User: What is the target?

Reply: It is an HPr family phosphocarrier protein from Eubacteriales, possibly a single domain of it. The site considered here spans helical segments and neighbouring loops.

User: These are the starting sequences.

Target: MLEFKVLLNMIEDAKKFVSIASKYNMDIIARNPKSIYEVDASSIMGMFSLDLSDPIIITTNNDELGRKFKTEVKKYIVH

Nanobody: QVQLQESGGGLVQAGGSLRLSCAASGTDFILIYAGWYRQAPGKERELVASINITGSTNYADSVKGRFTISRDNAKNTVYLQMNSLKPEDTAVYYCAVLGVDDSSSGSYSEYWGQGTQVTVSS

Here is the predicted structure of the unmutated complex.
């Protein structure tokens, strides 16, 4: 399982992230740190239910597609 | 075609309060998410506060406990109550919304206000 953090505090960035996530046939899960609440990264309603003012955690269930996805969203990745 | 009209900015002394308003006008627009952003000279724009369709709110650490975002669905208006203002809160404040246009049920549209200046003097 691939895991990384992204910052999507601009509405345009979050919209673009969801659009990119929607292209992949795999589970892409987003959550705030220290929260059990998870959302589908391909869902606008889900993503905008998170606290986007802080970095969020992305998890993928496919390592090959996950690496491609991570490369495509590289500009949003943070530590 | 949605238009945002911001108001409530101005000059205030440190420790004071301001209330920003952002009124969205347009037919058949369902507001999913609204945020207040700010940009000081020479800095990047940052998210200050947000509120989603369920009324859940989130705040930047620098304003927690001092700022409150709210919405009035009847007026289609979003507010930012700013208390205990500090000189570092000086910035142009922008309202931004994401919503659904009823004429395109799968389409999400983003709208930005023109910005309102908030200046906090010491």
């Amino acid at each position: 399982m691939l895991e990384f953090k992204v910052l999507l505090n601009m509405i345009e960035d979050a919209k673009k992230f969801v659009s990119i996530a929607s292209k992949y046939n795999m589970d892409i899960i987003a959550r705030n740190p220290k929260s059990i609440y998870e959302v589908d990264a391909s869902s606008i309603m889900g993503m905008f239910s998170l606290d986007l003012s802080d970095p969020i955690i992305i998890t993928t269930n496919n390592d090959e597609l996950g690496r491609k996805f991570k490369t495509e969203v590289k500009k949003y990745i943070v530590h | 075609q949605v238009q945002l009209q911001e108001s409530g900015g101005g000059l205030v002394q440190a420790g004071g309060s301001l209330r920003l308003s952002c009124a969205a006008s347009g037919t058949d627009f369902i507001l999913i998410y609204a945020g207040w952003y700010r940009q000081a000279p020479g800095k990047e724009r940052e998210l200050v506060a947000s509120i989603n369709i369920t009324g859940s709110t989130n705040y930047a650490d620098s304003v927690k406990g001092r700022f409150t975002i709210s919405r009035d669905n009847a007026k289609n208006t979003v507010y930012l109550q700013m208390n205990s203002l500090k000189p570092e809160d000086t910035a142009v404040y922008y309202c931004a919304v994401l919503g659904v246009d009823d004429s395109s049920s799968g389409s999400y549209s983003e709208y930005w206000g023109q910005g309102t200046q908030v200046t906090v003097s010491s």

How should I read the steps?

Reply: Every structure and outcome here is computed by a model, with nothing measured in a lab. Each step alters the nanobody and is compared with the parent, the best design so far. Numbering runs sequentially along each chain rather than following an antibody scheme.

User: What happens with Tyr33Asp in CDR1 and Asn52Arg in CDR2?

Reply: The starting nanobody has no reliable pose, so neither old residue has known contacts. The variant is inferior by the score. It lacks a reliable pose too, leaving the result unexplained, and the starting design remains the parent.

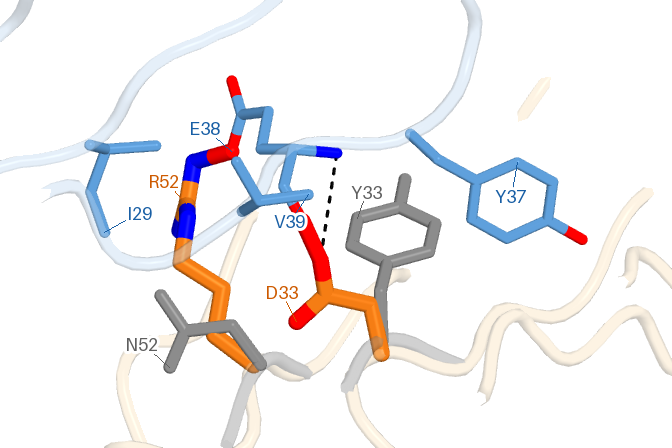
Tyr33Asp and Asn52Arg near target Ile29, Tyr37, Glu38 and Val39, with the old binder laid onto the new pose (old side chains gray, new orange, target residues blue). The close-ups each come from a single predicted structure, whose polar contacts are dashed; some don't hold up in repeat predictions, and the text doesn't count them.

User: And Glu110Asp in CDR3?

Reply: Glu110 likewise has no contacts to go by. The predicted effect is positive, and the change is kept. A credible pose emerges, with Asp110 against target Ile11 and Lys15 and forming a salt bridge to that lysine. The shorter side chain may place its charge well enough to offset the like charge of nearby target Glu12.

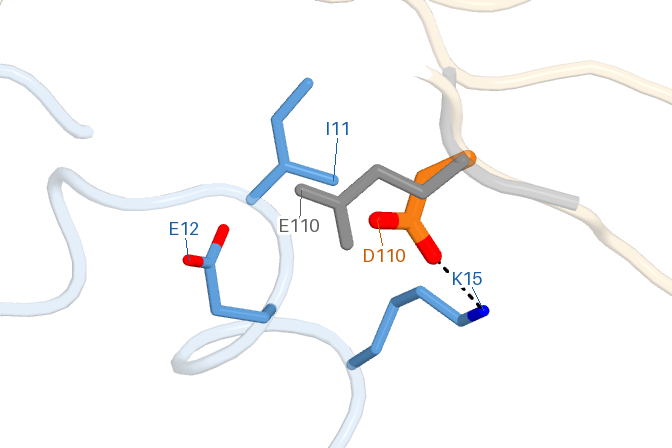
Glu110Asp with target Ile11, Glu12 and Lys15.

User: What about Tyr33Gln with Tyr108Leu in CDR3?

Reply: Tyr33 rests on target Ile11 and Phe48, while Tyr108 lies against target Ile44 and hydrogen-bonds to Lys15 through its own backbone. The pair comes out far behind in the prediction. The pose becomes uncertain, perhaps because aromatic rings leave hydrophobic surfaces, though neither change can be singled out.

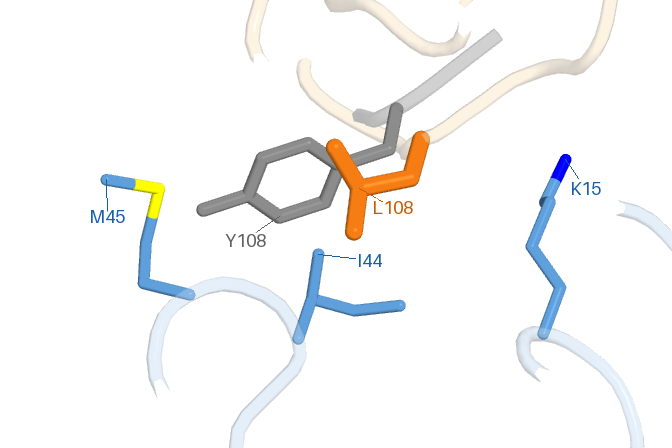
Tyr108Leu laid onto the parent's pose, with target Lys15, Ile44 and Met45.

User: How do Ile53Ser and Asn58Pro in CDR2 fare?

Reply: Ile53 touches target Met45, and Asn58 touches target Asp51. The variant is predicted to bind more tightly and becomes the parent. Ser53 hydrogen-bonds to the target backbone at Met45, Phe48 and Ser49, sits against Met45 and Phe48, and pairs backbone to backbone with Phe48. Pro58 still touches Asp51, and nanobody Asn52 gains contact with Ser49. The new hydrogen bonds are a plausible cause, but this step cannot divide the credit.

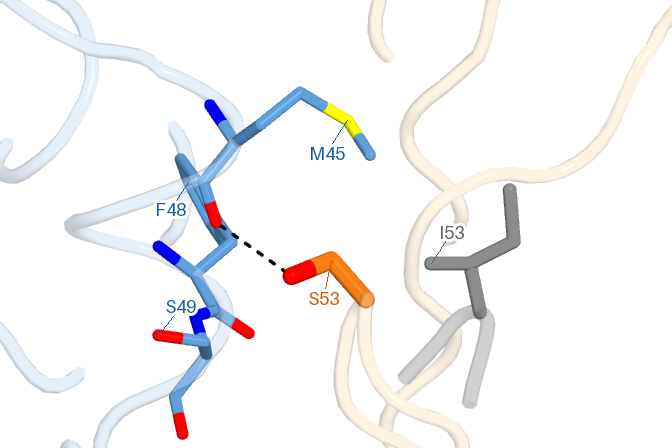
Ile53Ser with target Met45, Phe48 and Ser49.

User: What does Ala96Gly do, at the base of CDR3?

Reply: Ala96 only grazes target Ile11. Predicted affinity is higher, so glycine is carried forward. It too just grazes Ile11, but nanobody Trp112 now settles against that residue. Removing the methyl group may let the surfaces fit more closely.

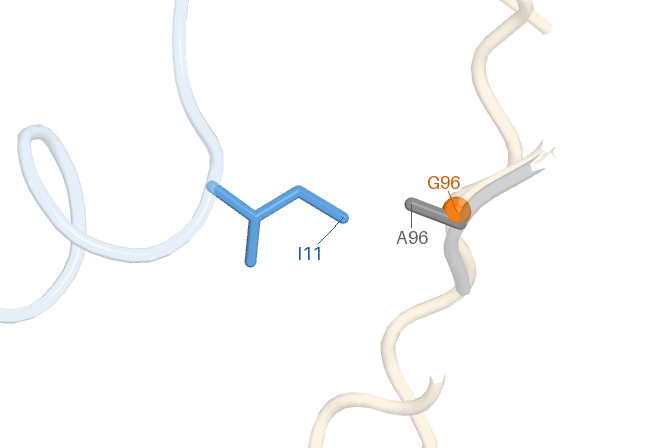
Ala96Gly with target Ile11.

User: And Tyr108Gly?

Reply: In this parent, Tyr108 covers target Ile44 and Met45 and has its backbone bond to Lys15. The predicted effect is strongly negative. Glycine keeps the bond but loses the hydrophobic contacts, which suggests that the ring matters. Extra loop flexibility may also cost something.

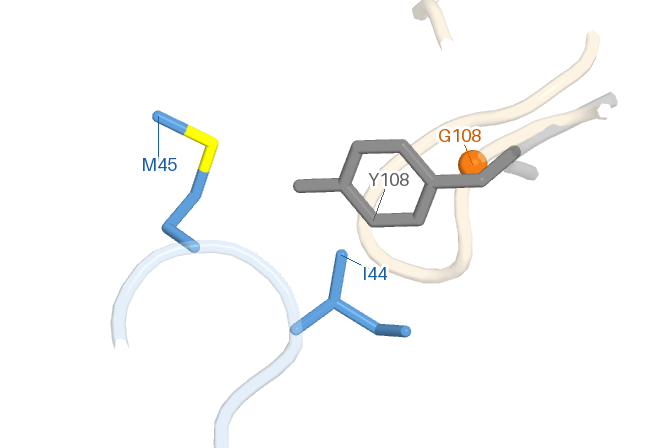
Tyr108Gly with target Ile44 and Met45.

User: What if Ser53Ile restores the original residue?

Reply: Here Ser53 touches target Met45 and Phe48 and hydrogen-bonds to the backbone around them. The variant is inferior by the score. Isoleucine contacts Met45 and Ser49 without those bonds. Nanobody Tyr37 gains a bond to the backbone of target Asn9, while nanobody Leu47 leaves target Leu52. With Pro58 unchanged, this shows serine contributing in its own right, probably through its hydroxyl.

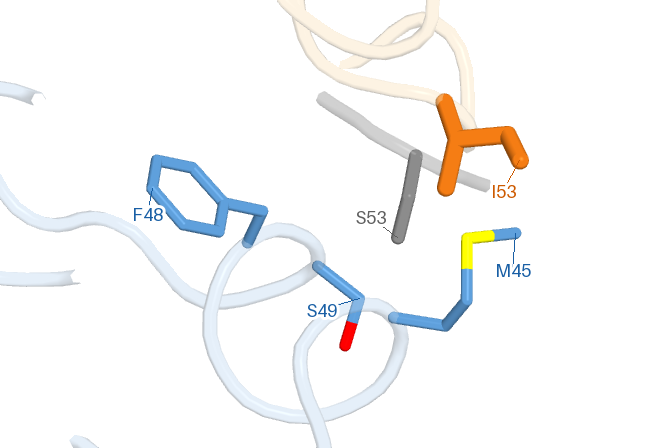
Ser53Ile with target Met45, Phe48 and Ser49.

User: How about Ile32Val in CDR1?

Reply: Ile32 leans on target Met45. With valine, the nanobody is predicted to bind much more weakly. Val32 still reaches Met45, but nanobody Ser53 loses both its packing and its hydrogen bond there, and nanobody Leu47 loses target Leu52. Isoleucine's extra carbon may help hold CDR2 in position against the target.

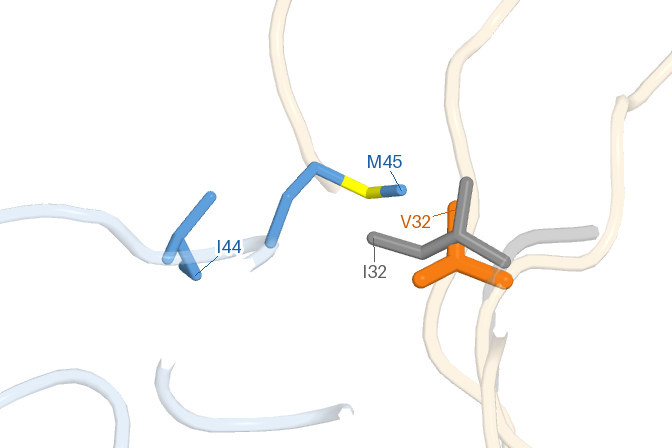
Ile32Val with target Ile44 and Met45.

User: What comes of Tyr33Phe?

Reply: Tyr33 sits against target Ile11 and Phe48. Phenylalanine comes out ahead in the prediction and joins the parent. It keeps those contacts and adds target Leu52, while nanobody Asp61 is no longer close to the like charge of target Asp54. A ring without a hydroxyl probably suits these nonpolar surroundings better.

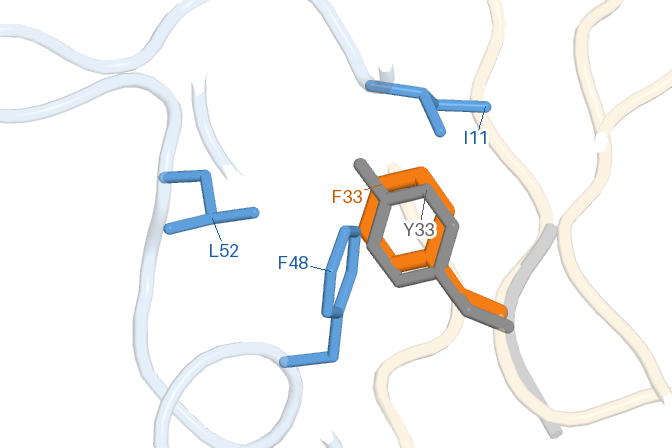
Tyr33Phe with target Ile11, Phe48 and Leu52.

User: And Ser53Ile together with Ser109Tyr in CDR3?

Reply: Ser53 bonds to the target backbone at Met45, Phe48 and Ser49, whereas Ser109 only brushes target Lys15. Predicted affinity is far lower. Ile53 retains just the Met45 contact, and Tyr109 does no more than brush Lys15. Nanobody Phe33 loses target Leu52, and Asp61 is again near target Asp54. The missing hydrogen bonds may explain much of this, but the tyrosine's share is unknown.

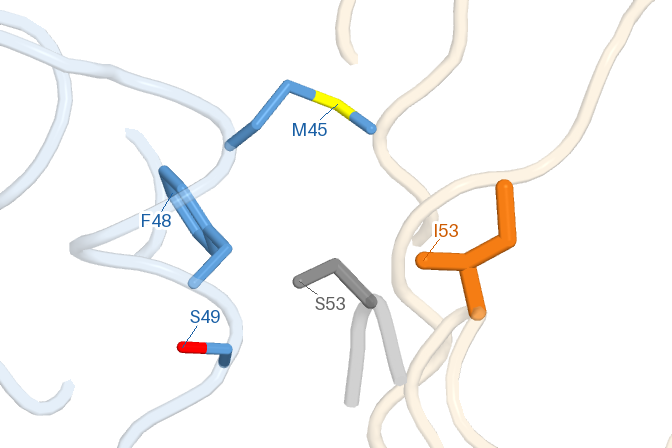
Ser53Ile with target Met45, Phe48 and Ser49.

User: What does Leu98Met in CDR3 do?

Reply: Leu98 nestles against target Ile11, Lys15 and Phe48. The prediction is essentially unchanged, so the parent keeps leucine. Methionine touches the same residues, and nanobody Asp110 adds packing against Lys15. Either hydrophobic side chain seems able to fill this space.

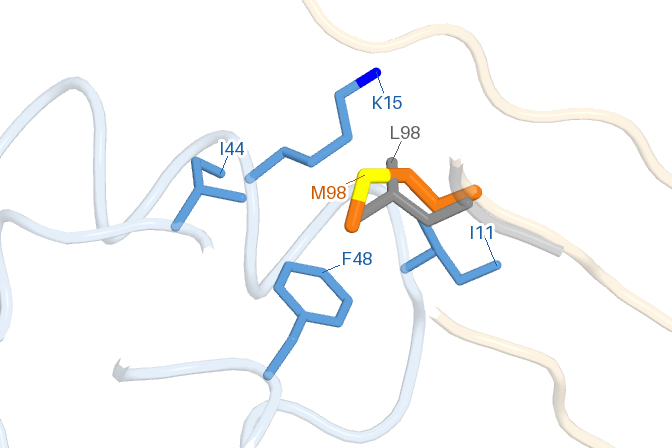
Leu98Met with target Ile11, Lys15, Ile44 and Phe48.

User: What about Ser56Ile in CDR2?

Reply: Ser56 has no consistent contact with the target. The variant is far inferior by the score. Ile56 skims target Ser49, and contacts shift elsewhere. Nanobody Leu47, Asn52 and Tyr108 gain contacts with target Asn9, Phe48 and Met45, respectively, but Phe33 and Leu47 both lose target Leu52, and Ser53 loses its bond to Met45. The bulkier, branched residue may distort CDR2.

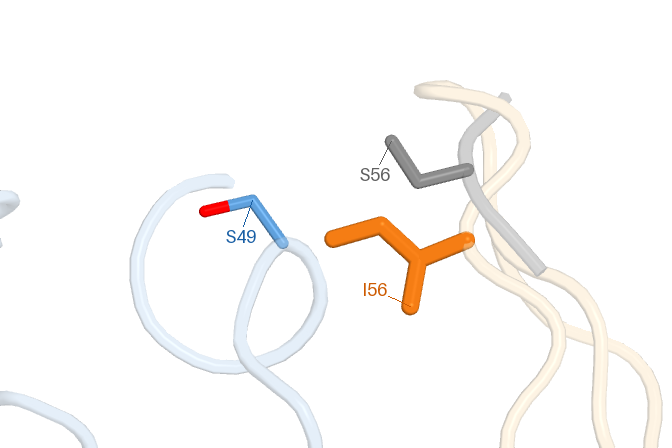
Ser56Ile with target Ser49.

User: How does Tyr108Gly fare now that the parent has Phe33?

Reply: Tyr108 lies on target Ile44, with its backbone bonded to Lys15. Glycine comes out far behind in the prediction. Again the bond survives and the packing goes. Nanobody Asn52 gains a bond to the backbone of target Leu50, but Phe33 loses target Leu52 and Ser53 loses a bond to Phe48. The ring appears to matter in both parents.

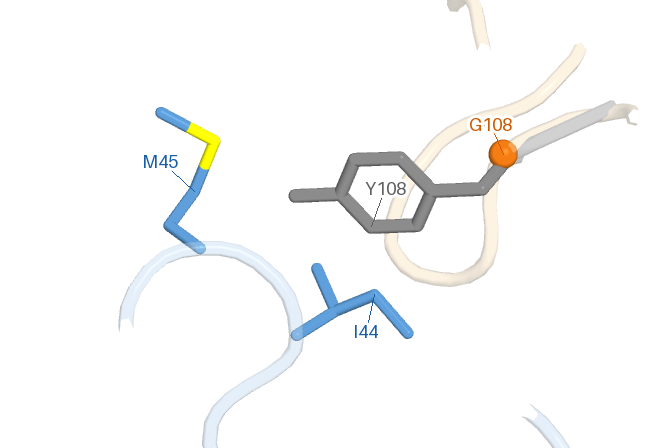
Tyr108Gly with target Ile44 and Met45.

User: And Asn52Lys?

Reply: Asn52 touches target Ser49 and hydrogen-bonds to its backbone. Lysine has a large negative predicted effect. It keeps both interactions and reaches target Leu50, and nanobody Tyr108 gains Met45. However, Phe33 loses target Leu52 and Ser53 stops packing against Met45. The long, charged side chain may unsettle its neighbours.

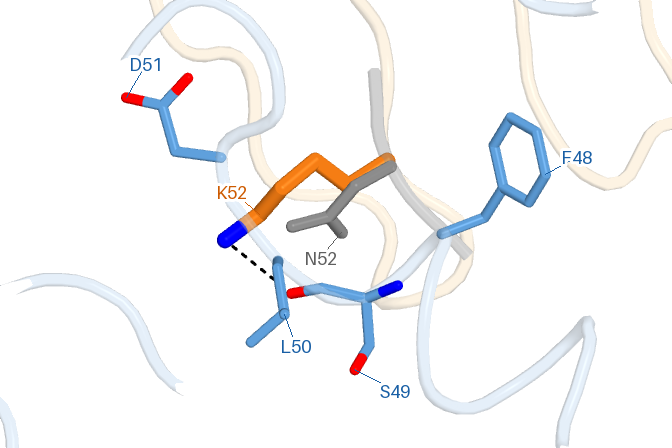
Asn52Lys with target Phe48, Ser49, Leu50 and Asp51.

User: What happens with Gly96Trp plus Tyr108Leu?

Reply: Gly96 is scarcely in contact with target Ile11, and Tyr108 engages target Ile44 and Lys15. This variant is predicted to bind much more weakly. No dependable pose remains. Tryptophan could crowd a tight space and leucine could be a poor substitute for the ring, but their effects cannot be separated.

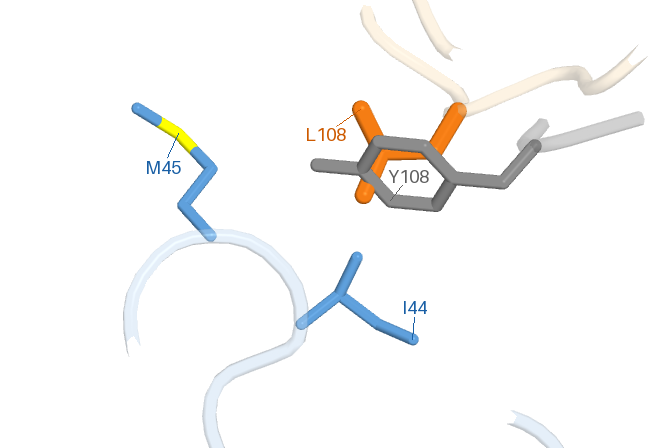
Tyr108Leu with target Ile44 and Met45.

User: What about Asn52Ile?

Reply: The parent's Asn52 has its contact and hydrogen bond with target Ser49. Predicted affinity is lower with isoleucine. It touches Ser49 and Leu50 but loses the bond. Nanobody Thr54 gains Ser49 and Tyr108 gains Met45, while Phe33 loses target Leu52 and Ser53 stops packing against Phe48. Since lysine keeps the bond and still falls behind, asparagine's compact shape probably matters along with its polarity.

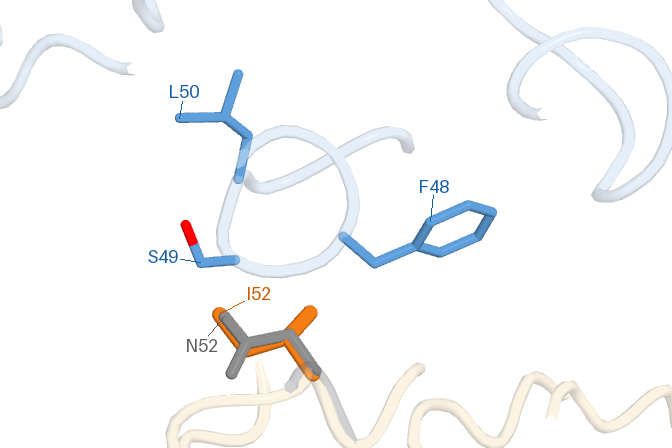
Asn52Ile with target Phe48, Ser49 and Leu50.

User: How does Gly106Asp in CDR3 turn out?

Reply: Gly106 makes no lasting contact with the target. The variant is about level by the score, and the parent stays. Aspartate makes no lasting contact either, so it probably faces solvent. Nanobody Phe33 loses target Leu52 here too, which suggests that this loss alone does not explain the earlier drops.

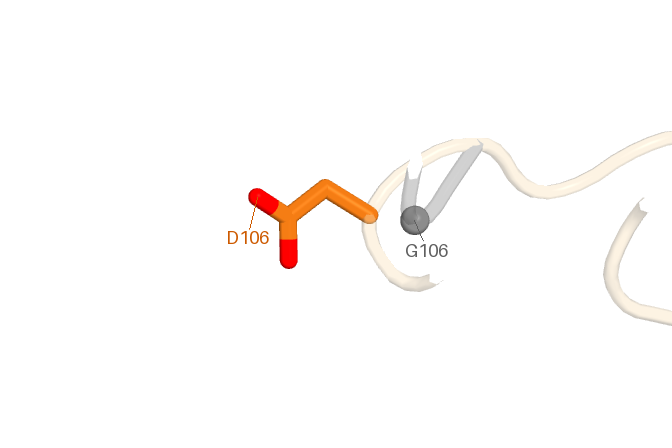
Gly106Asp, with no target residue close enough to be drawn.

User: And Ile32Pro?

Reply: Ile32 rests against target Met45. Proline comes out far behind in the prediction. The model no longer places the nanobody with any certainty. Like valine, proline has less reach than isoleucine, and its ring may also bend CDR1 out of shape.

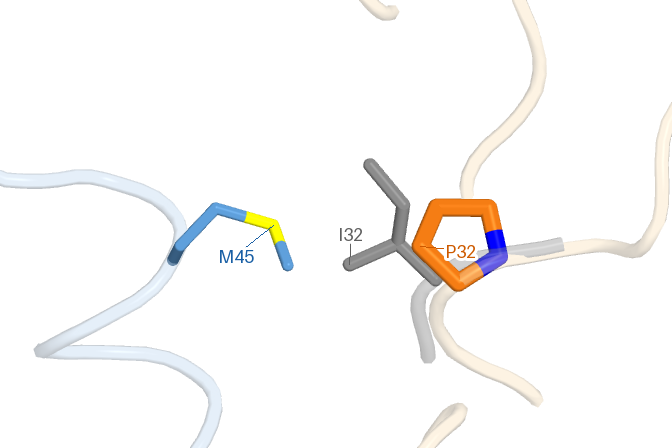
Ile32Pro laid onto the parent's pose, with target Met45.

User: What does Ser53Ile do alone in this parent?

Reply: Ser53 fits against target Met45 and Phe48, bonding to their backbone and that of Ser49. The predicted effect is strongly negative. Isoleucine keeps only the Met45 contact. With no accompanying change, this supports the idea that the spot needs a small hydrogen-bonding side chain.

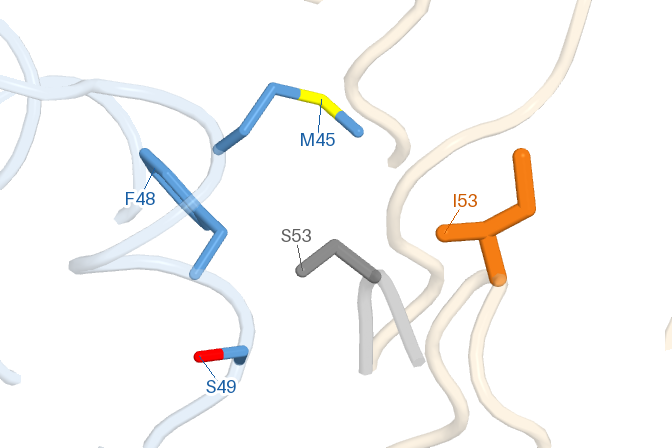
Ser53Ile with target Met45, Phe48 and Ser49.

User: Which design is best overall?

Reply: The one carrying Tyr33Phe, Ile53Ser, Asn58Pro, Ala96Gly and Glu110Asp. It is far superior to the start by the score, and its interface is predicted with confidence.

Final nanobody: QVQLQESGGGLVQAGGSLRLSCAASGTDFILIFAGWYRQAPGKERELVASINSTGSTPYADSVKGRFTISRDNAKNTVYLQMNSLKPEDTAVYYCGVLGVDDSSSGSYSDYWGQGTQVTVSS

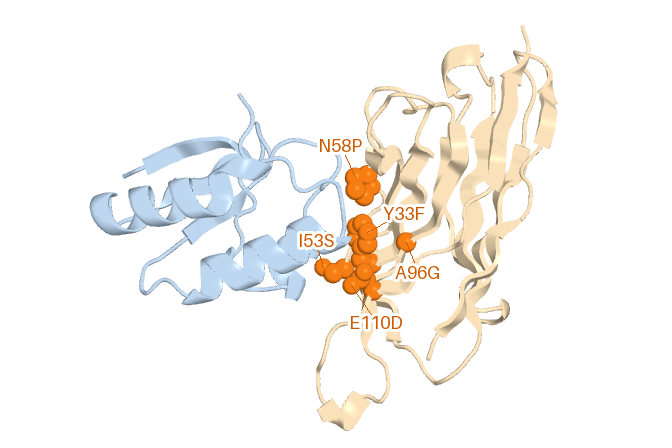
The whole final complex, with the target pale blue, the binder pale orange and side chains that differ from the start as orange spheres.

User: So what does this target want from a binder?

Reply: The predictions favor hydrophobic cover for target Ile11 and Phe48, from Phe33 and from leucine or methionine at nanobody position 98. They also favor Ile32 against target Met45 and the Tyr108 ring against target Ile44. The nanobody framework contributes, with Tyr37, Arg45 and Trp112 on target Met10 and Leu47 on target Leu52 and Ser53, though these positions are not varied.

Around that core, the predictions favor compact polar residues: nanobody Asn52 and Ser53 bonding to the target backbone at Met45, Phe48 and Ser49, and Asp110 pairing with target Lys15. Glycine is preferred at nanobody position 96, while the separate value of Pro58 is unknown.

They argue against shortening Ile32, stripping the ring from Tyr108, or putting bulkier residues at CDR2 positions 52, 53 and 56, even when those add contacts.